# Mutating an antibody against a bacterial nucleotidyltransferase family protein

Our target is a nucleotidyltransferase family protein from bacteria: MNRRHVLQQLAASKAELAYRYGVTRLALFGTVVRDPARADSDVDMLVSFDGPATSSRYFGVQFFLEDLLGRRVGLVTDKALRP

We start from this antibody Fv, its heavy (HC) and light (LC) chains each numbered sequentially: VH: EVQLVESGGGLVQPGGSLRLSCAASGFAELLIEMNWVRQAPGKGLEWVGEIKNIGGRETTHYAESVKGRFTISRDDSKNSLYLQMNSLKTEDTAVYYCARLNYVYEFDLNDIDVLDPWGQGTTVTVSS VL: DIVMTQTPLSLSVTPGQPASISCKSSQSLPDDDDDNYFNWVLQKPGQSPQRLIYEAEDRDSGVPDRFSGSGSGTDFTLKISRVEAEDVGVYYCMQNLLGATFGQGTKLEIK

Backbone model:
């Protein structure tokens, strides 16, 4: 929920995400809290991998981040934006 | 390194149409939230609209002055943002910029960076 | 629509002197979290706009520390502790809570 807390947790996990899933970039959008009354409020994030964005990598990162943050994560990959 | 380049401006008659393009480089993955902003000659900045595509959900919002006439879209394969302008009026004459206006925090640069660039603009003139 | 109102609209300052620009929003801008949906944007002569301050008080990269932003709710202020010749241009406040709205602009000139 708190932006500062989310940034601190992500920074602390960057090395593990790189090692376990091949994450090379992670970005958090500044609209983390858009509507606190909505039941489906997600933390929106972009991820890049050192290789293909496979299902195991994508869902592994998503579940890792959801467990870390205690919130649903809307995860987008850069592979969806380029051939 | 991060650049936005607008194109497609020109001279058009009232009631005409134009399509503006915004090509992004250096942060193609960050086209998830983008804006069009315009500036009439000798006037201030006016927001035109936004497109967001987060978690597979695409939304657009427009200023009241352009709603129903302008459409924002994107082409991921070309890393480009578009503004389709229909039913143009003389008051639509302006320099049009694409820009990021919301915050993005990125961790791949050794620092947390906020990447909100503006393009150089493209000029649209609507005149009889 | 959220209306942003700047004062003054024009400011003429002797180099080395302070300057202050006020902006009022028609609605409160902070939400329940620490986020502040208020920004300052500078357009120097002949250039594209560029962000100066985000989240009401945070300087963008490369912005000198003589610029400071403050405020919350509906009242926001940009201060320049010592104006320099390179500071000329038009300063806009901007809300980015839902969509965006700009103030009218404040033209800063050197006396």
């Amino acid at each position: 929920m708190n932006r500062r807390h989310v940034l601190q947790q992500l920074a602390a996990s960057k090395a593990e995400l790189a090692y376990r899933y091949g994450v090379t970039r992670l970005a958090l959008f500044g609209t983390v809290v858009r509507d606190p009354a909505r039941a489906d409020s997600d933390v929106d994030m972009l991820v890049s991998f050192d290789g293909p964005a496979t299902s195991s990598r994508y869902f592994g990162v998503q579940f890792f981040l959801e467990d870390l943050l205690g919130r649903r994560v809307g995860l987008v990959t850069d592979k969806a934006l380029r051939p | 390194e991060v650049q936005l380049v607008e194109s497609g401006g020109g001279l058009v008659q009232p009631g005409g149409s134009l399509r503006l393009s915004c090509a992004a480089s250096g942060f193609a993955e960050l086209l998830i939230e983008m804006n069009w902003v315009r500036q009439a000659p000798g006037k201030g900045l006016e927001w035109v609209g936004e497109i967001k595509n987060i978690g597979g959900r695409e939304t657009t919002h427009y200023a009241e002055s352009v709603k129903g006439r302008f459409t924002i879209s994107r082409d991921d394969s070309k890393n480009s943002l578009y503004l389709q302008m229909n039913s143009l009026k003389t008051e639509d004459t302006a320099v049009y910029y694409c820009a990021r206006l919301n915050y993005v925090y990125e961790f791949d640069l050794n620092d947390i960076d906020v990447l909100d660039p503006w393009g150089q603009g493209t000029t649209v003139t609507v005149s009889s | 629509d959220i209306v942003m109102t700047q004062t003054p609209l024009s400011l003429s300052v002797t180099p080395g002197q302070p300057a202050s620009i006020s902006c009022k929003s028609s609605q409160s801008l902070p939400d329940d979290d620490d986020d502040n949906y208020f920004n300052w944007v500078l357009q120097k002569p002949g250039q594209s706009p560029q962000r100066l301050i985000y989240e009401a008080e945070d300087r963008d990269s490369g912005v000198p520390d003589r610029f400071s932003g403050s405020g919350s709710g509906t009242d926001f202020t940009l201060k320049i502790s010592r104006v320099e010749a390179e500071d000329v241009g038009v300063y806009y406040c901007m809300q980015n809570l839902l969509g965006a709205t700009f103030g009218q602009g404040t033209k800063l000139e050197i006396k």

Every structure and binding effect here comes from computation, not from measurement.

## HC p.Arg100Lys, HC p.Tyr105Ser, LC p.Asp32Ile

This variant underperforms the starting design in silico. Neither antibody settles into a reliable pose, so contacts cannot tell us why. We keep the starting design.

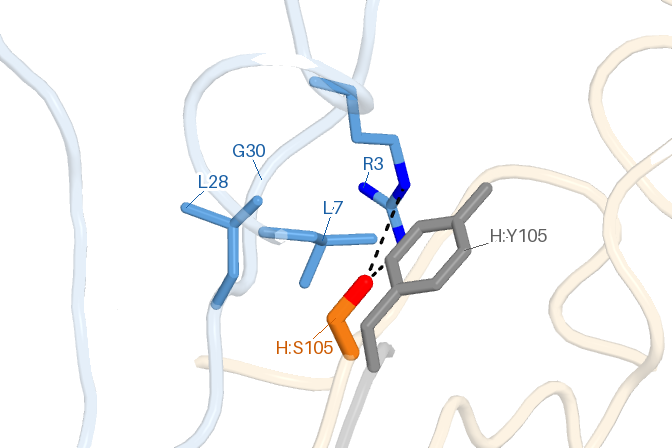
HC p.Tyr105Ser near target Arg3, Leu7 and Leu28, with the old side chain gray, the new one orange and target residues blue. The close-ups each come from a single predicted structure, whose polar contacts are dashed; the discussion ignores those that don't recur across predictions.

## HC p.Lys52Asp, HC p.Gly55Asn, HC p.Phe107Ile

These mutations outperform the start by a wide margin in silico, giving us a new running best. A credible pose now appears. In CDR-H3, HC Ile107 nestles among target Leu10, Ala11, Lys14 and Leu26, and its backbone hydrogen-bonds to the last two. In CDR-H2, HC Asn55 bonds to the target's Leu75 backbone, while HC Asp52 finds no lasting partner. A branched side chain may fit that greasy patch better than a ring, but the mutations arrive together.

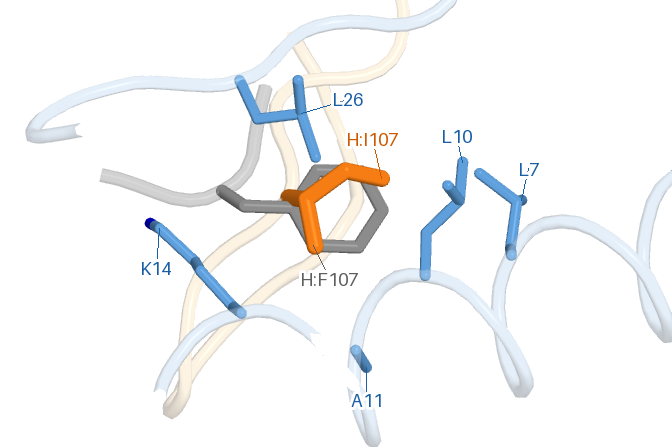
HC p.Phe107Ile among target Leu7, Leu10, Ala11, Lys14 and Leu26.

## HC p.Val104Trp, HC p.Asp108His

In silico, the pair outperforms the running best, and we carry both forward. HC Val104 reaches only target Phe29; tryptophan also covers Ala27 and Leu46, plausibly burying more hydrophobic surface. HC position 108 just skims the target with either residue. The pose also shifts, bringing HC Tyr103 against target Arg3.

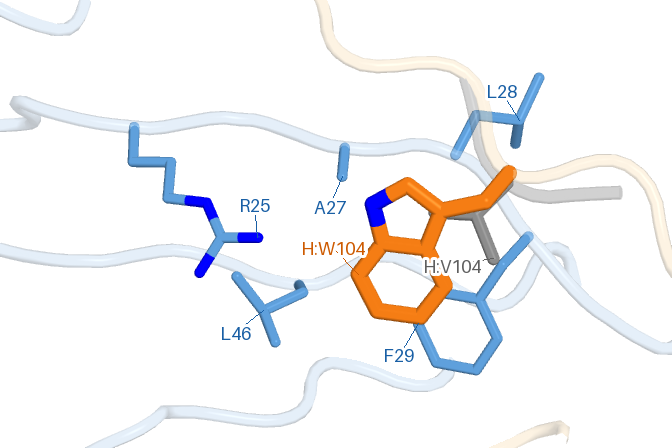
HC p.Val104Trp beside target Ala27, Phe29 and Leu46.

## HC p.Ala28Trp, HC p.Tyr103Phe, LC p.Asn96Tyr

Here the variant underperforms in silico, and we set it aside. HC Trp28 newly meets target Arg25, HC Phe103 extends beyond target Arg3 to Leu28, Phe29 and Gly30, and LC Tyr96 gives up a faint touch on target Arg34. Meanwhile, HC Ile107 slips away from target Leu7 and Ala27, which may outweigh the gains.

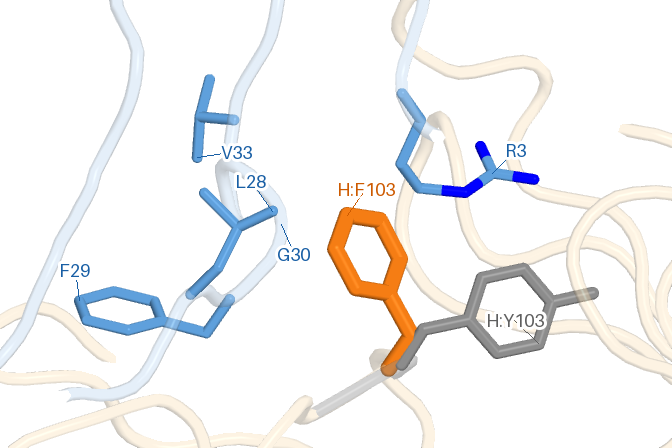
HC p.Tyr103Phe with target Arg3, Leu28, Phe29 and Gly30.

## HC p.Ala28Leu, HC p.Asn53Asp, HC p.Glu106Gln, LC p.Asp35Arg

This set underperforms badly in silico. Look at the charges. Neutral HC Gln106 loses glutamate's salt bridge to target Arg25. LC Asp35 hydrogen-bonds to the backbone of target Arg3, whereas its replacement puts positive beside positive. Both changes probably suit these arginines poorly. The other mutated residues sit clear of the target.

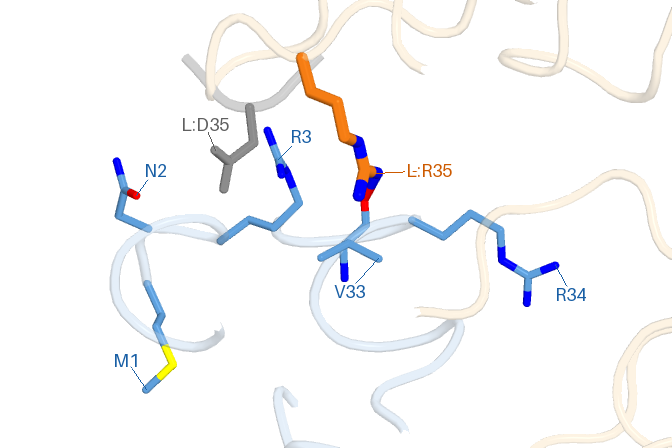
LC p.Asp35Arg near target Arg3 and Val33.

## HC p.Tyr105Trp, HC p.Ile107Leu, LC p.Tyr37Glu

The result falls far below the running best in silico, with no dependable pose. In the running best, HC Tyr105 and LC Tyr37 both hydrogen-bond to target Arg3, and HC Ile107 fills the patch around target Leu10. The HC swaps look conservative, but shape may matter there; we cannot separate them from the LC change.

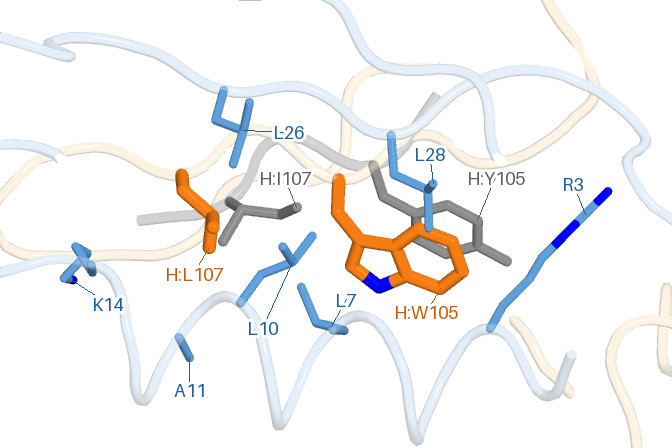
HC p.Ile107Leu and HC p.Tyr105Trp with target Arg3, Leu7, Leu10 and Leu28.

## HC p.Glu33Asp, HC p.Trp104Phe, LC p.Glu57Ser, LC p.Leu98Gly

Together these outperform in silico, and all four enter the running best. Where HC Glu33 only grazes the target, the shorter aspartate hydrogen-bonds to its Gly30 backbone. HC Phe104 lets go of target Leu46 but keeps Ala27 and Phe29, suggesting that a smaller ring suffices. Neither LC position holds a contact before or after.

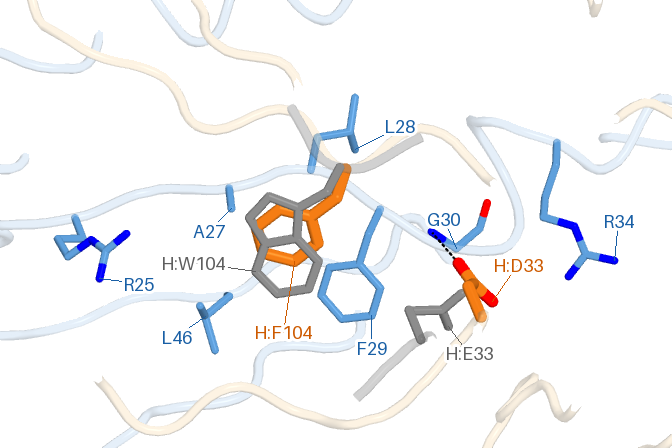
HC p.Trp104Phe and HC p.Glu33Asp beside target Ala27, Phe29, Gly30 and Leu46.

## HC p.Leu30Val, HC p.Leu109Asp

In silico this is roughly a tie, so the running best stands. HC position 30 trades target Val76 for Leu46, another hydrophobic partner. HC Asp109 largely gives up leucine's packing against target Lys14 and Ala15, which hints that this contact is dispensable.

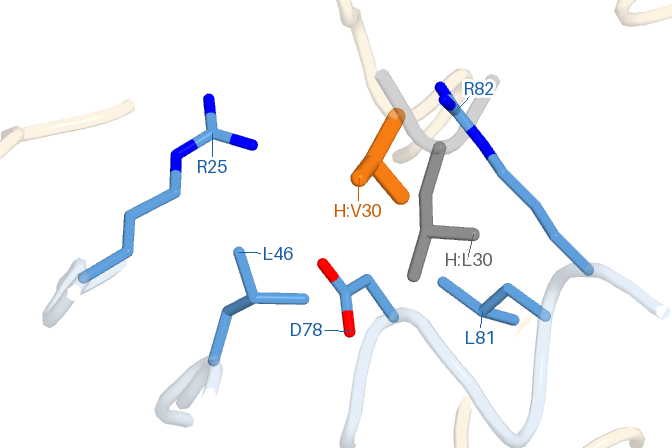
HC p.Leu30Val near target Arg25 and Leu46, with the old binder laid onto the new pose.

## HC p.Leu30Ser, HC p.Asn55Lys, HC p.Tyr103Asn, HC p.His108Ser

We see this variant underperform heavily in silico. HC Ser30 loses leucine's contact with target Val76, and HC Asn103 no longer rests on target Arg3 as tyrosine does. Small polar groups probably cannot replace that packing. HC positions 55 and 108 remain peripheral.

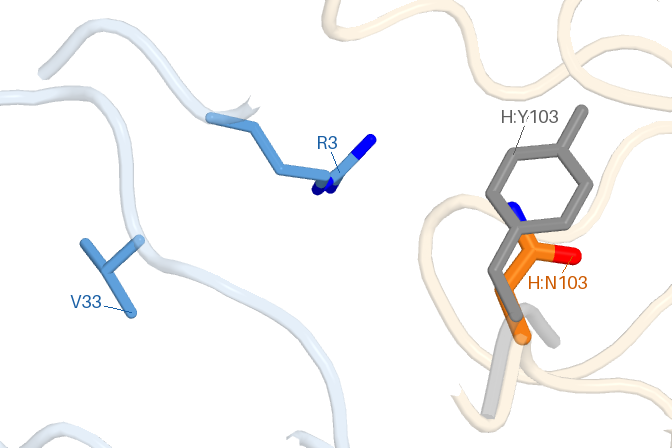
HC p.Tyr103Asn with target Arg3 and Val33.

## HC p.Glu106Tyr, LC p.Asp33Gln, LC p.Asp35Gln, LC p.Glu55Trp

With these four acids replaced, the antibody greatly underperforms in silico. Salt bridges vanish between HC Glu106 and target Arg25, and between LC Glu55 and target Arg3. The new glutamines hydrogen-bond to target Asn2 and Arg3, and HC Glu29 picks up target Arg25, but these apparently do not make up for the original charge pairs.

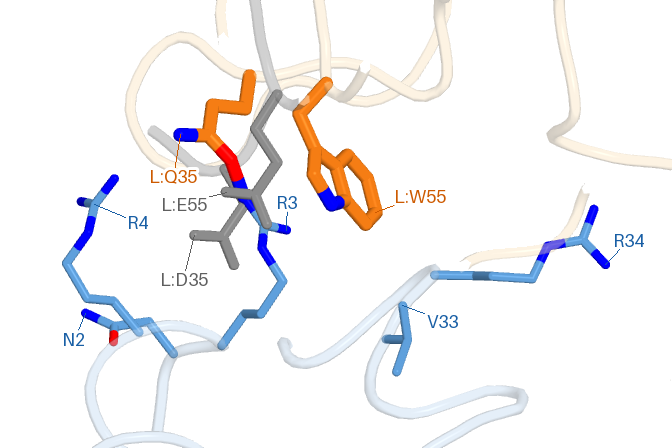
LC p.Asp35Gln and LC p.Glu55Trp around target Asn2, Arg3 and Arg4.

## HC p.Gly26Trp, HC p.Tyr105Gln, HC p.His108Tyr, LC p.Tyr37Gln

This combination underperforms severely in silico and cannot be placed reliably. Again, two tyrosines that bond to target Arg3 are gone. Glutamine can hydrogen-bond, but lacks the ring that HC Tyr105 lays against target Leu7 and Leu28, a possible reason for the loss.

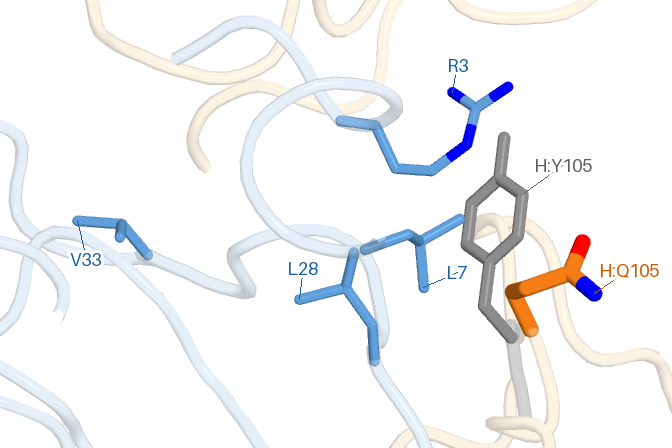
HC p.Tyr105Gln near target Arg3, Leu7 and Leu28.

## HC p.Gly26Glu, HC p.Leu30Asn, HC p.Ile107Glu, HC p.Ile112Val

In silico, the variant trails far behind, and no trustworthy pose emerges. Burying glutamate in the hydrophobic seat of HC Ile107 would likely be costly. However, we also replace HC Leu30 and HC Ile112, which lean on target Val76 and Leu7 respectively, so the blame may be shared.

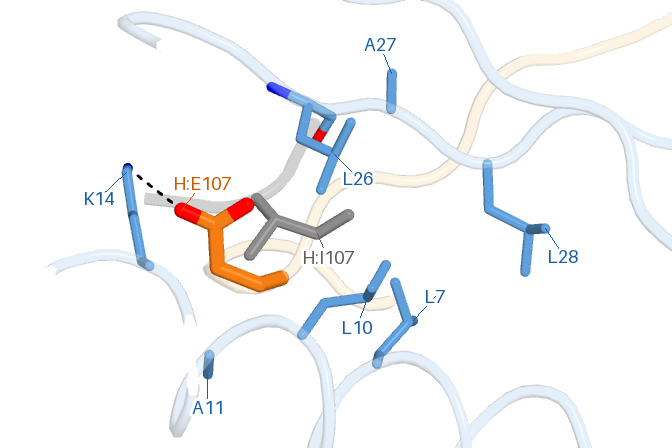
HC p.Ile107Glu among target Leu7, Leu10, Ala11 and Leu26.

## HC p.Leu30Gly, HC p.Ile54Phe, HC p.Tyr103Asn, LC p.Asn36Leu

These mutations underperform by a large margin in silico. HC Phe54 turns a marginal position into one that lies against target Phe29, Asp44, Gly74 and Val76. Yet the pose moves, HC Gly30 loses target Val76, and HC Asn103 merely brushes target Arg3, as LC position 36 does throughout. New packing in one place does not guarantee a better design.

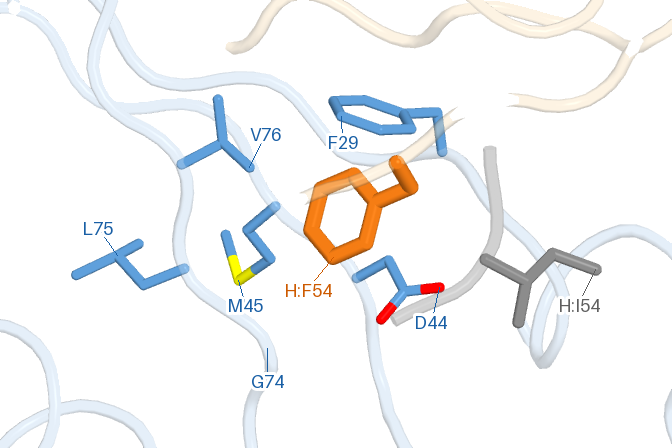
HC p.Ile54Phe near target Phe29, Asp44, Gly74 and Val76, with the old binder laid onto the new pose.

## HC p.Leu30Ser, HC p.Ile32Tyr, LC p.Asp32Ser

The trio underperforms sharply in silico. HC Tyr32 keeps isoleucine's contact with target Phe29, and LC position 32 stays off the interface. HC Ser30, though, leaves target Val76, and in the shifted pose HC Phe27 leaves target Arg25. Since valine is tolerated at HC position 30, we can infer a preference for hydrophobic side chains there.

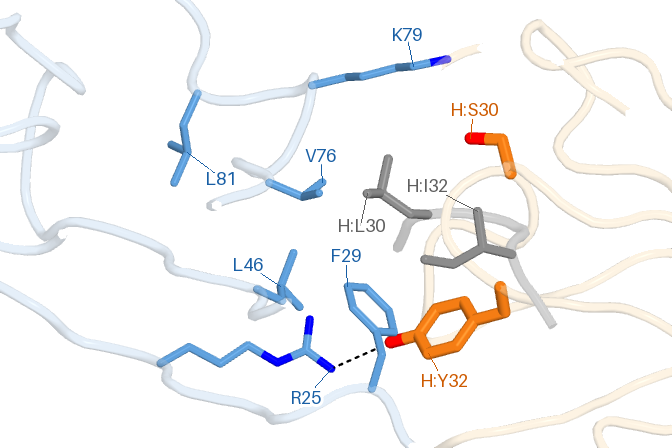
HC p.Leu30Ser and HC p.Ile32Tyr with target Phe29, Leu46 and Val76.

## HC p.Phe104Tyr, HC p.Tyr105Val, HC p.Glu106Trp, LC p.Asp35Gln

Here we get a steep drop in silico, without a convincing pose to inspect. The mutations replace the partners of target Phe29, Leu28, Arg25 and Arg3 all at once, probably disturbing too much of the interface core.

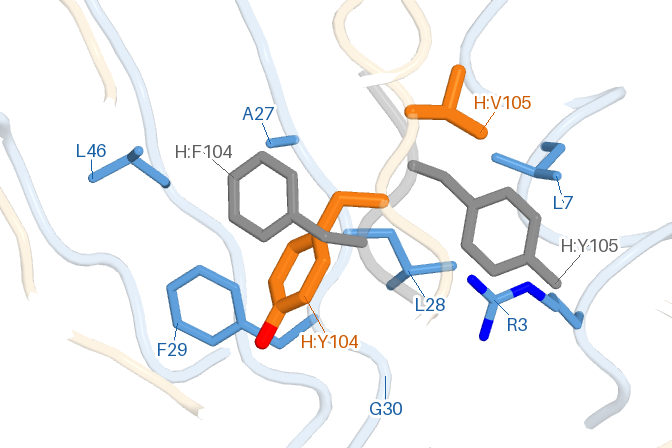
HC p.Tyr105Val and HC p.Phe104Tyr beside target Arg3, Leu7, Leu28 and Phe29.

## HC p.Tyr105Thr, LC p.Tyr37Pro

This pair strongly underperforms in silico. HC Thr105 keeps the backbone bond to target Leu28 and still touches Leu7, but neither new residue engages target Arg3 as the tyrosines do. LC Asp35 loses that arginine too. Backbone pairing alone seems insufficient, though proline may also distort CDR-L1.

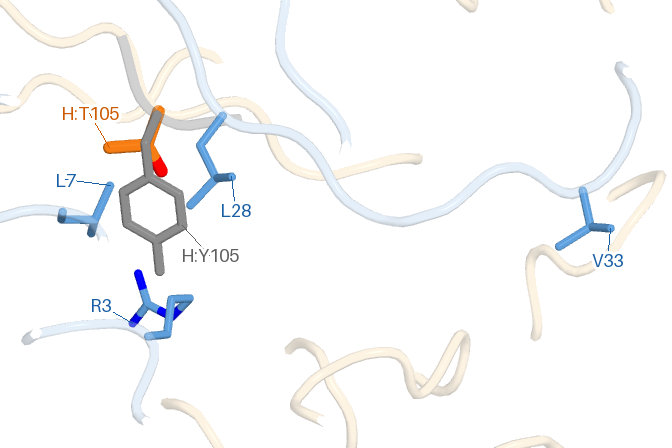
HC p.Tyr105Thr with target Arg3, Leu7 and Leu28.

## HC p.Glu29Tyr, HC p.Tyr103Asn, HC p.Phe104Leu, HC p.Glu106Asp

Against the running best, this variant underperforms drastically in silico. HC Leu104 still covers target Ala27 and Phe29, HC Asp106 still pairs with target Arg25, and HC position 29 stays unengaged. But HC Asn103 comes off target Arg3, and HC Tyr105 and HC Ile107 lose hydrogen bonds to target Arg3 and Lys14 respectively. Smaller side chains may keep local partners while pulling the loop out of place.

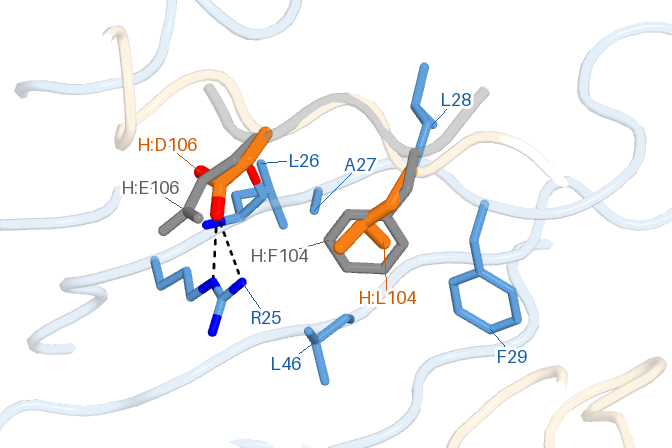
HC p.Phe104Leu and HC p.Glu106Asp along target Arg25, Ala27 and Phe29.

## HC p.Asp52Glu, LC p.Asp32Gln

The variant comes out about level in silico, and we keep the running best. The longer HC Glu52 just reaches target Thr31, where aspartate has no stable contact, and LC position 32 remains unengaged. Both positions appear to contribute little directly.

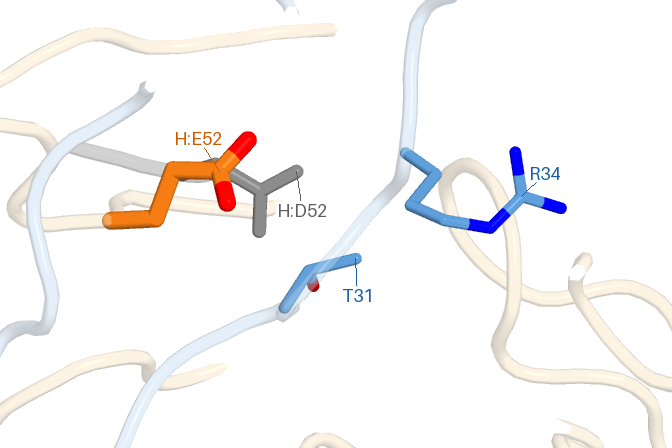
HC p.Asp52Glu near target Thr31 and Arg34.

## What this target wants from a binder

Our overall best is the seventh variant, which far outperforms the start in silico: VH: EVQLVESGGGLVQPGGSLRLSCAASGFAELLIDMNWVRQAPGKGLEWVGEIDNINGRETTHYAESVKGRFTISRDDSKNSLYLQMNSLKTEDTAVYYCARLNYFYEIHLNDIDVLDPWGQGTTVTVSS VL: DIVMTQTPLSLSVTPGQPASISCKSSQSLPDDDDDNYFNWVLQKPGQSPQRLIYEASDRDSGVPDRFSGSGSGTDFTLKISRVEAEDVGVYYCMQNLGGATFGQGTKLEIK

It carries HC p.Glu33Asp, p.Lys52Asp, p.Gly55Asn, p.Val104Phe, p.Phe107Ile and p.Asp108His, with LC p.Glu57Ser and p.Leu98Gly.

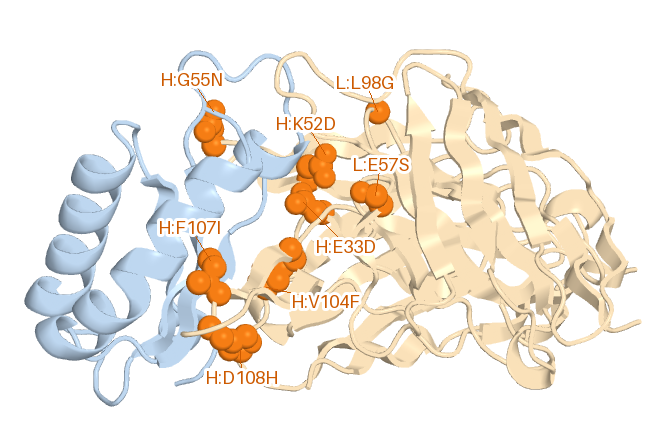
The final complex, with the target pale blue, the binder pale orange and side chains that differ from the start as orange spheres.

Because mutations always come in groups here, these lessons are inferences. The predictions favor a CDR-H3 whose backbone pairs with the target strand at Leu26 and Leu28. Along it, they favor an aromatic ring at HC 104 over target Phe29, tyrosine at HC 105 against target Arg3 and Leu7, glutamate at HC 106 facing target Arg25, and isoleucine at HC 107 between helix and strand.

They also favor surrounding target Arg3 with tyrosines and acids: HC Tyr103, LC Tyr37, LC Asp35 and LC Glu55. In CDR-H1, they prefer a hydrophobic residue at HC 30 and aspartate at HC 33, which reaches the target's Gly30 backbone.

For predicted binding, avoid stripping those tyrosines and acids, placing positive charge beside target Arg3, or putting polar side chains at HC 30 or HC 107.